# Mutating a nanobody against a bacterial DUF1805 protein

The target was a bacterial protein containing DUF1805, a domain of unknown function, and the sequence used may cover just one domain. The binder was a 114-residue nanobody.

Target: MSVDLSAFQQVRIELKRPLLMLVGSQGMLACGYLNPATFEKTGEAIAIVSGVSSFEDMRGTVISAVSPAAVALGVTPGMTGEEALQRFV

Starting nanobody: QVQLVETGGGLVQPGGSLRLSCTASGFTSPIYYMTWYRQAPGKQRELVAVILSKDDRTNYTDSVRGRFTISRDNTKNMVYLQMNSLKPEDTAVYYCNVNADDSWGQGTQVTVSS

This is the structural model for those sequences.
Amino acid sequence: MSVDLSAFQQVRIELKRPLLMLVGSQGMLACGYLNPATFEKTGEAIAIVSGVSSFEDMRGTVISAVSPAAVALGVTPGMTGEEALQRFV
Amino acid sequence: QVQLVETGGGLVQPGGSLRLSCTASGFTSPIYYMTWYRQAPGKQRELVAVILSKDDRTNYTDSVRGRFTISRDNTKNMVYLQMNSLKPEDTAVYYCNVNADDSWGQGTQVTVSS
């Protein structure tokens, strides 16, 4: 079941590759421009999917990195972006 | 400074087995998870397996599930990858990583060739 993206703050900034973020109430799914280590310091949950050009790409892409707070929510590398979104809404 | 040293790669026939090892040192943060990645020539580095430090829960990319097993030694900051039933498409340089840190080792070459 696909999560409803309207529940997320959708951020797209046009750079040489788009900077993409889907910000939910519990955490965010973001593209490879962002570094989870920054969010370790703030205690925020983030999961990273790389090589994405759209929010729909993010759903199907395997997560490569997560912050500690994301691990606490049950989000790990190897899951899909869709699985992370279900936990971040 | 983080240092990662991968060993155990080699040339093996299809259906064979290898065990990779990784020694990790120099961390300033707690280890939350350890991962194995691989990169074949001309391809992006892809996640292979992850193990969580708290409870040793694991996950795998679909192409290796049931064939590869990630494990670790809590007392020595070591992570292992047991690779069974190897296939030519497993040919790659294998890298370990901790907490998705920006530091990488040299990797260890695995070549599966008939």
């Amino acid at each position: 079941m696909s999560v409803d993206l309207s529940a997320f703050q959708q951020v797209r900034i046009e750079l040489k590759r788009p900077l993409l973020m889907l910000v939910g109430s519990q955490g965010m799914l973001a593209c490879g421009y962002l570094n989870p280590a920054t969010f370790e310091k703030t205690g925020e949950a983030i999961a990273i999917v790389s090589g994405v050009s759209s929010f729909e790409d993010m759903r199907g892409t395997v997560i490569s990195a997560v912050s500690p707070a994301a691990v606490a929510l049950g989000v790990t590398p190897g899951m899909t972006g869709e699985e992370a979104l279900q936990r971040f809404v | 400074q983080v240092q990662l040293v991968e060993t155990g790669g080699g040339l093996v026939q299809p259906g064979g087995s290898l065990r990779l090892s990784c020694t990790a040192s120099g961390f300033t943060s707690p280890i939350y998870y350890m991962t194995w990645y691989r990169q074949a020539p001309g391809k992006q580095r892809e996640l292979v397996a992850v193990i969580l430090s708290k409870d040793d829960r694991t996950n795998y990319t679909d192409s290796v599930r049931g064939r590869f097993t990630i494990s670790r030694d809590n007392t020595k900051n070591m992570v292992y990858l047991q690779m069974n039933s190897l296939k030519p498409e497993d040919t790659a340089v294998y890298y370990c990583n901790v907490n998705a840190d920006d530091s990488w080792g040299q990797g260890t070459q695995v070549t599966v060739s008939s």

The target's site spanned a strand (I63 to V66), helical residues (P36, A37, E40, P68, V71) and loops that included N35 and T76 to M79. Numbering runs sequentially along each chain rather than following an antibody scheme.

All structures and changes in binding described here were computed, and none was measured. Each variant was built on and compared with the working design, the best so far. Residues are the nanobody's unless assigned to the target.

## P30S and Y33H

In CDR1, P30 had no steady contact, while Y33 hydrogen-bonded to the backbone of target V66 and packed against target V66, V71 and P77. Replacing both was expected to reduce affinity. The variant could not be placed reliably, leaving it unclear whether the smaller ring or the loss of a loop-stiffening proline mattered.

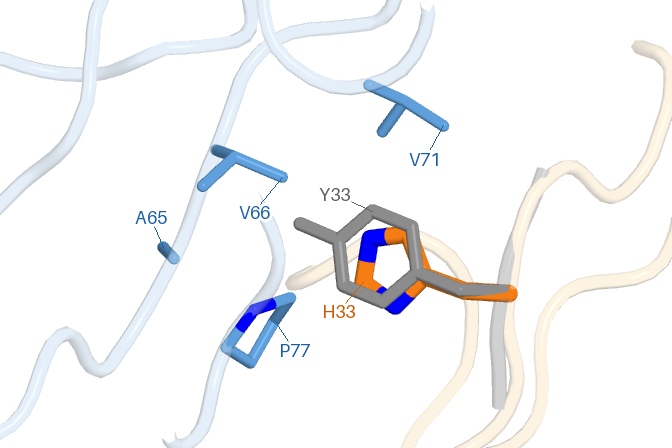
Y33H overlaid on the earlier pose near target V66, V71 and P77, with the old side chain gray, the new one orange and target residues blue. In every panel, a dashed line is a polar contact in that particular model; the description keeps to bonds found in a majority of the models.

## S29R, Y33E and A100L

S29 grazed target E40, Y33 lay on the patch around target V66, and A100 in CDR3 rested on target A65. The variant was predicted to destabilize the complex. Its binding position was uncertain, but a charged glutamate plausibly suited that nonpolar patch poorly.

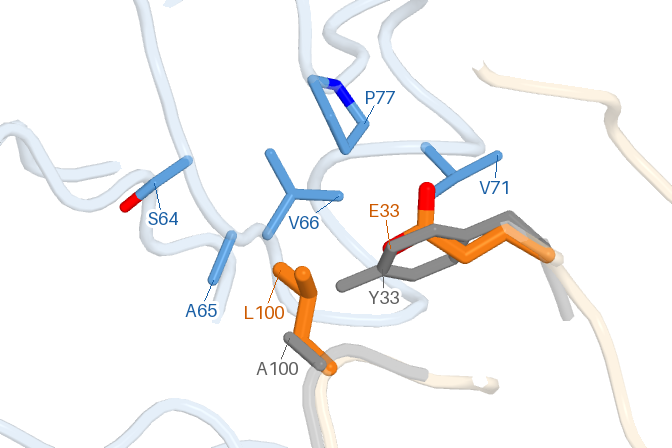
Y33E and A100L overlaid on the earlier pose near target A65, V66, V71 and P77.

## A100L and D102I

These CDR3 mutations replaced the alanine against target A65 and an aspartate that brushed target N35. Reduced affinity was expected, and no dependable pose emerged. Leucine may have been too bulky, or isoleucine ill-suited to a polar neighbor.

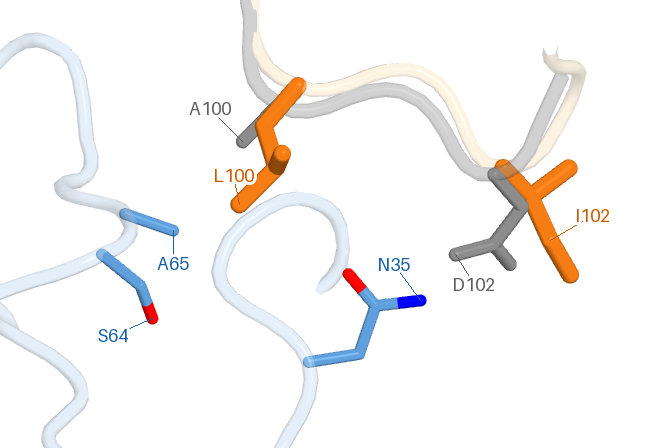
A100L and D102I overlaid on the earlier pose near target N35, S64 and A65.

## Y33H and D102T

Y33, bonded to the target V66 backbone, was changed along with D102, at the fringe of target N35. This pair was predicted to destabilize the complex. Without a trustworthy pose, the two effects could not be separated.

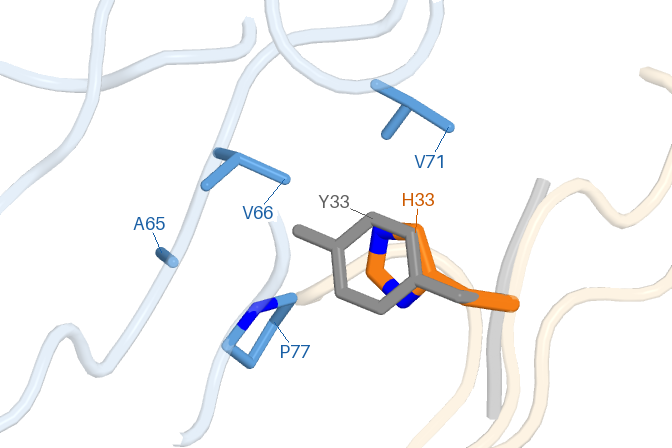
Y33H overlaid on the earlier pose near target A65, V66, V71 and P77.

## S29F, Y33F and A100F

Phenylalanine replaced S29 near target E40, Y33 on target V66 and A100 on target A65. The prediction was for reduced affinity, with the pose unresolved. Phenylalanine lacks tyrosine's hydrogen-bonding hydroxyl, and it may also have crowded position 100.

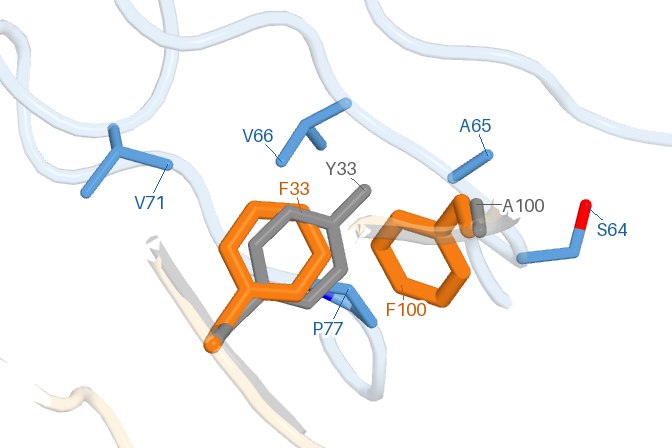
Y33F and A100F overlaid on the earlier pose near target A65, V66, V71 and P77.

## S29H, L52E and N59L

S29 lay at the edge of target E40. In CDR2, L52 packed against target V71 and T76, and N59 skimmed the target's T76 to M79 loop. The mutations were predicted to destabilize the complex. No clear pose formed, perhaps because glutamate brought charge to a largely nonpolar contact.

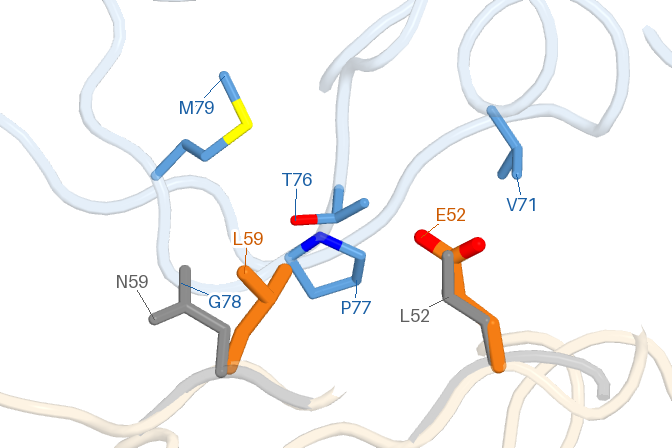
N59L and L52E overlaid on the earlier pose near target V71 and T76 to M79.

## S29L, Y32S and S53V

S29 had only slight contact with target E40, whereas Y32 hydrogen-bonded to it and packed against both it and target P68. S53 in CDR2 had no steady partner. This combination was expected to enhance affinity greatly and became the working design.

L29 now packed against target E40, S32 retained target P68, and V53 remained without steady contact. Elsewhere, N99 gained a hydrogen bond to target E40, D102 gained one to target N35, and N59 settled against target G78, while A100 left target A65. Removing the large tyrosine may have let CDR3 approach the target's helix, though no mutation was tested alone.

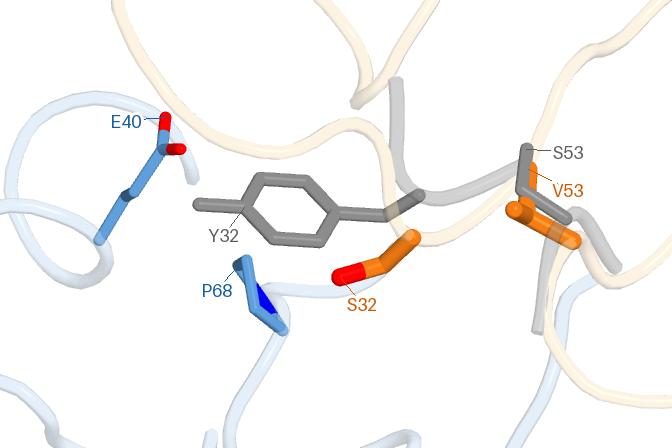
Y32S and S53V, with target E40 and P68.

## L52V and R57I

In the new working design, L52 rested on target T76, and R57, also in CDR2, made no lasting contact. Mutating both was predicted to destabilize the complex severely. The pose was unreliable, and the earlier contacts offered no clear explanation.

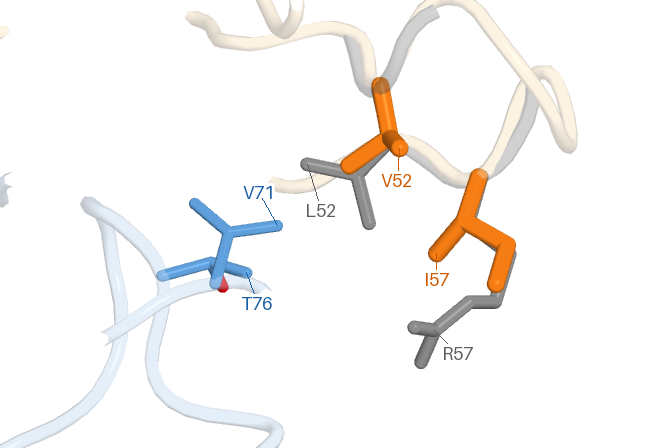
L52V and R57I overlaid on the earlier pose near target V71 and T76.

## Y33H, R57I and N59K

Y33 still held the target V66 backbone, R57 had no steady partner, and N59 hydrogen-bonded to the backbone of target G78. A large reduction in affinity was expected. The variant found no convincing position, and any of the three mutations could have contributed.

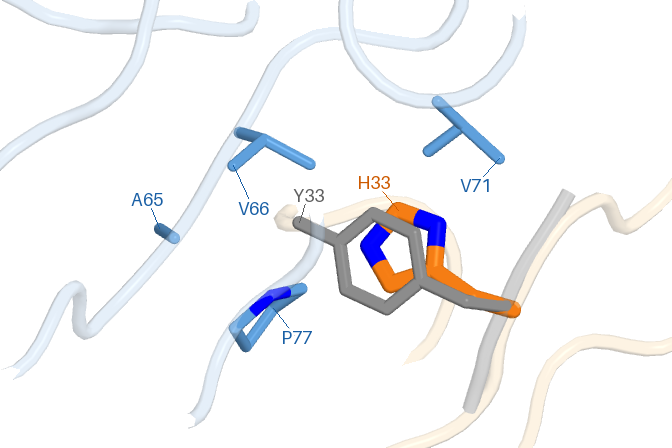
Y33H overlaid on the earlier pose near target A65, V66, V71 and P77.

## Y33H and R57I

This variant kept N59, changing only Y33, on target V66, V71 and P77, and the unengaged R57. It too was predicted to destabilize the complex strongly, with no settled pose. R57I was common to the last three variants, hinting that arginine might support CDR2 indirectly.

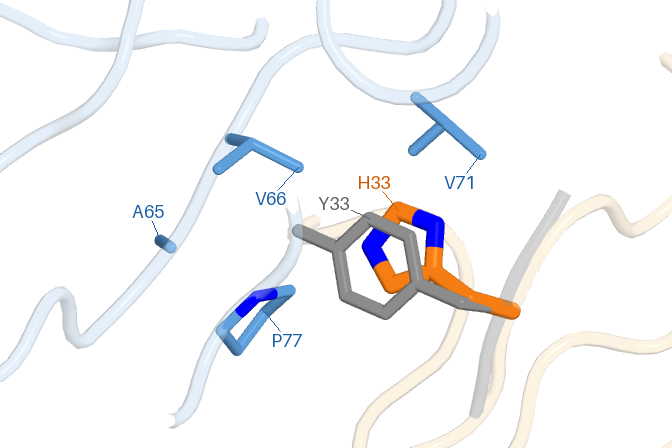
Y33H overlaid on the earlier pose beside target V66, V71 and P77.

## T35L and A100I

T35 in CDR1 lightly touched target P77, and A100 now sat against target P36. Enlarging both was expected to reduce affinity sharply. The pose was uncertain, but tight space at position 100 would fit the earlier leucine and phenylalanine results.

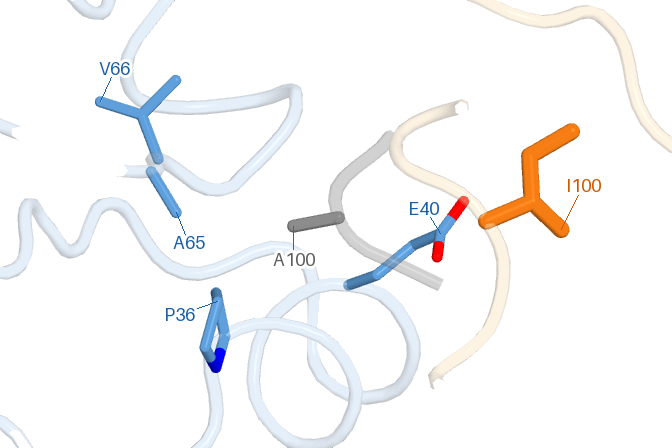
A100I overlaid on the earlier pose near target P36, E40, A65 and V66.

## S32A, Y33F and N59K

S32 packed against target P68, while Y33 and N59 bonded to the target backbone at V66 and G78, respectively. Substantial destabilization of the complex was predicted, and the pose was doubtful. Both CDR1 mutations removed a hydroxyl, possibly costing position 33 its hydrogen bond.

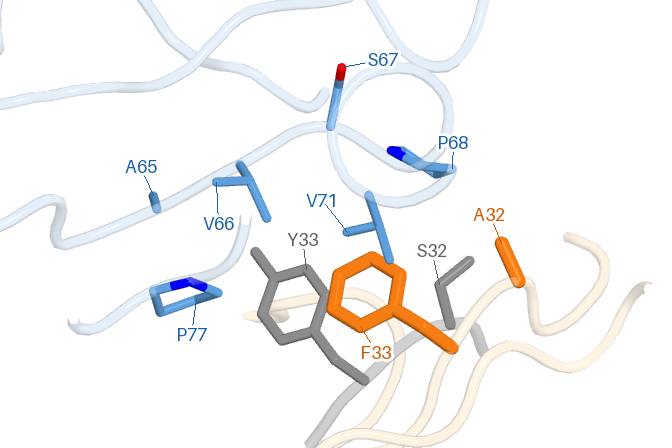
Y33F and S32A, with target V66, P68, V71 and P77.

## Y33D, V50F and A100M

Y33 and the CDR2 residue V50 both leaned on target P77, and A100 on target P36. These replacements were expected to reduce affinity greatly. No reliable pose resulted; an acid on the nonpolar patch and added bulk at the other positions were all plausible causes.

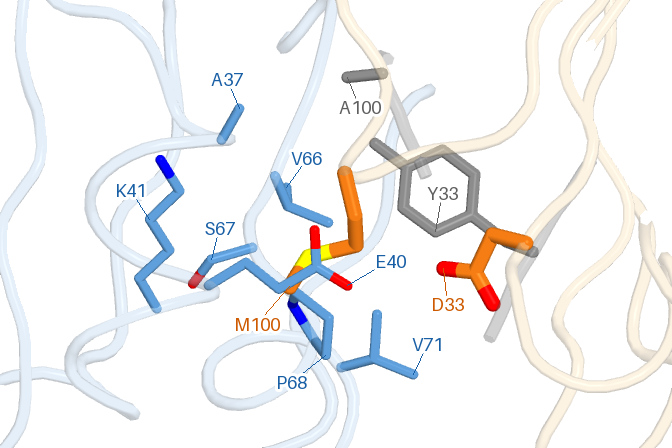
Y33D and A100M overlaid on the earlier pose near target E40, V66, P68 and V71.

## L29N and Y33F

L29 packed against target E40, and Y33 bonded to the target V66 backbone. The pair was predicted to destabilize the complex markedly, leaving the pose undetermined. Like the other Y33F variants, it lacked a side-chain hydrogen-bond donor at position 33, though losing leucine's packing may also have mattered.

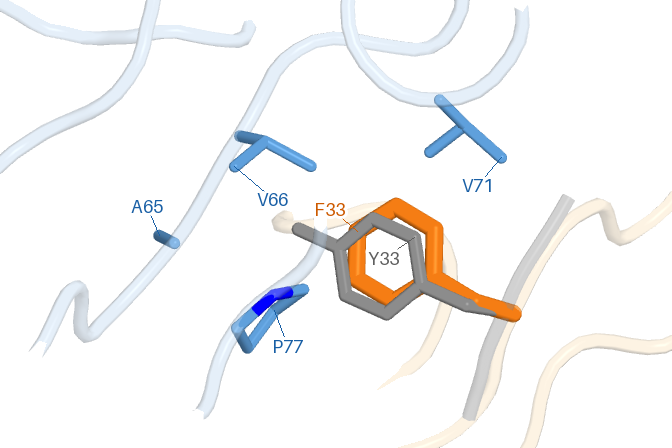
Y33F overlaid on the earlier pose near target A65, V66, V71 and P77.

## Y33H and L52V

Y33 bonded to the target V66 backbone and covered target V66, V71 and P77, while L52 touched target T76. A large enhancement of affinity was expected, so this variant became the working design.

H33 kept the backbone bond and packed against target V66, P68 and V71, and V52 engaged target V71. N59 now bonded to the target P77 backbone, N99 packed against target E40, and D102 against target A37.

Histidine offers a ring and a donor in less space than tyrosine, so the two smaller residues may have fitted together around target V71. Each mutation had appeared in variants with reduced predicted affinity, which suggested that their effects depended on the accompanying changes.

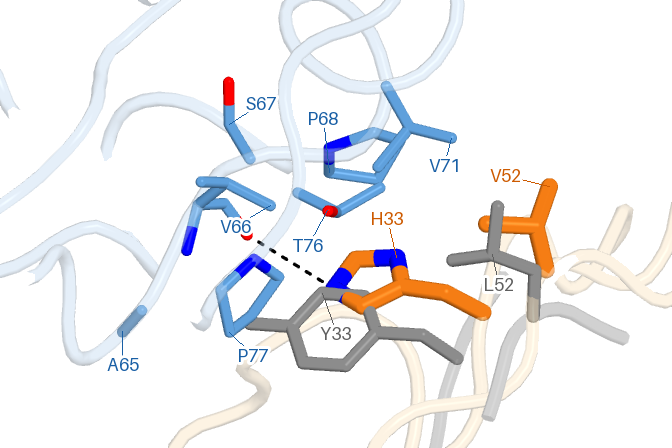
Y33H and L52V, with target V66, P68, V71, T76 and P77.

## N59K and D101K

N59 bonded to the target P77 backbone and packed against target G78. D101 in CDR3 lay near target E40, bringing like charges together. The two lysines were predicted to stabilize the complex and were carried forward.

K101 formed a salt bridge with target E40. K59 gave up the backbone bond but lay along target G78 and M79, while D102 lost its contact with target A37. Turning repulsion into attraction was a likely reason for the gain, although the mutations were not separated.

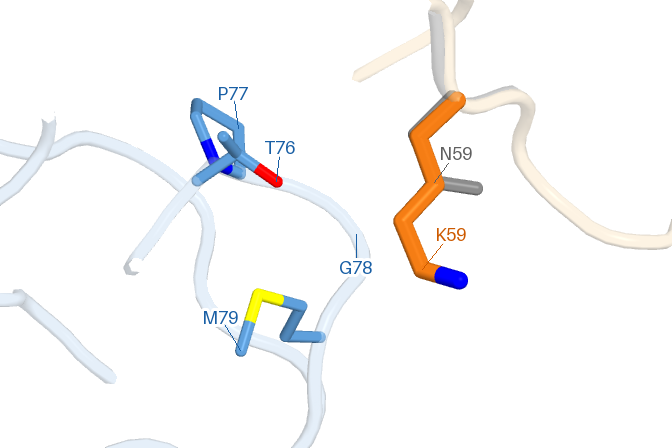
N59K, with target T76, P77, G78 and M79.

## K59H and N99W

K59 lay against target G78 and M79, and N99 hydrogen-bonded to target E40 while packing against target P68. Mutating both was expected to reduce affinity steeply. The pose was uncertain, but tryptophan may have been too large for asparagine's place beside the helix.

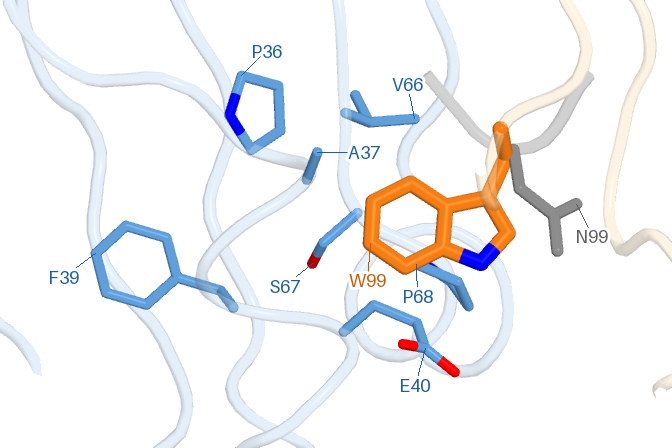
N99W, with target P36, A37, E40, V66 and P68.

## K59S and D102H

This variant shortened K59, on target G78 and M79, and replaced D102, which hydrogen-bonded to target N35. The complex was predicted to be strongly destabilized and had no credible pose. Lost packing, a lost hydrogen bond or both could have been responsible.

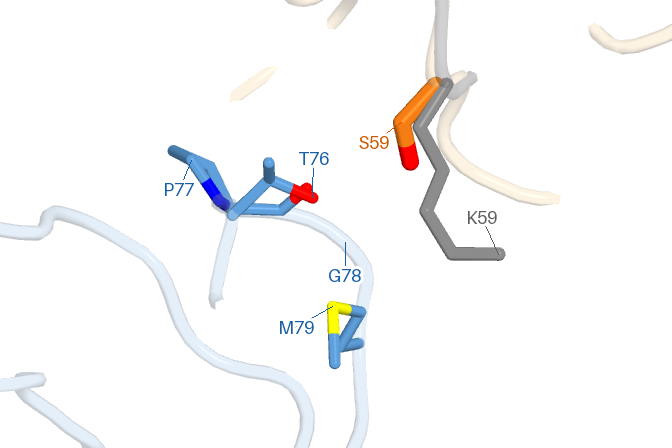
K59S overlaid on the earlier pose near target T76 to M79.

## The final design

The best design carried S29L, Y32S, Y33H, L52V, S53V, N59K and D101K. It was expected to enhance affinity greatly over the starting nanobody, and its interface was predicted with confidence.

Final nanobody: QVQLVETGGGLVQPGGSLRLSCTASGFTLPISHMTWYRQAPGKQRELVAVIVVKDDRTKYTDSVRGRFTISRDNTKNMVYLQMNSLKPEDTAVYYCNVNAKDSWGQGTQVTVSS

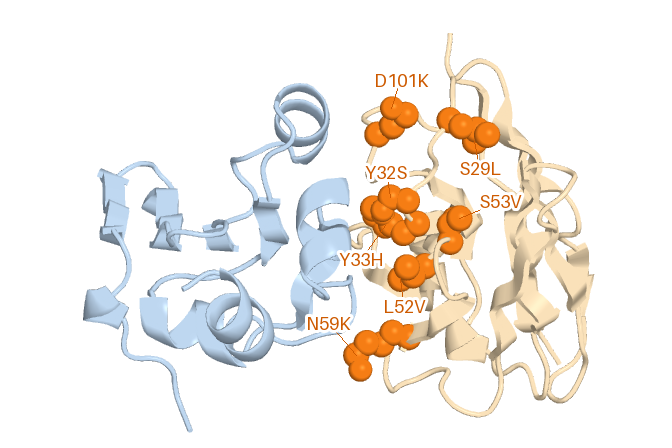
The final complex, with the target pale blue, the nanobody pale orange and side chains that differ from the start as orange spheres.

## What this target wants from a binder

The predictions favored hydrogen bonds to the target's strand backbone, from H33 to target V66 and from framework Y37 to target S64. Around these, they favored compact packing: S32 on target P68, H33 and V52 on target V71, L47 and V50 on target P77, and A100 on target P36. The long side chain of K59 covered target G78 and M79.

In CDR3, they favored polar partners. Target E40 took a hydrogen bond from N99 and a salt bridge from K101, and target N35 paired with D102.

They disfavored acids at positions 33 and 52, negative charge near target E40, phenylalanine at 33, bulk at 50, 99 and 100, and replacement of R57 or D102. These cautions remain tentative, because every variant combined mutations and those with reduced predicted affinity lacked reliable poses.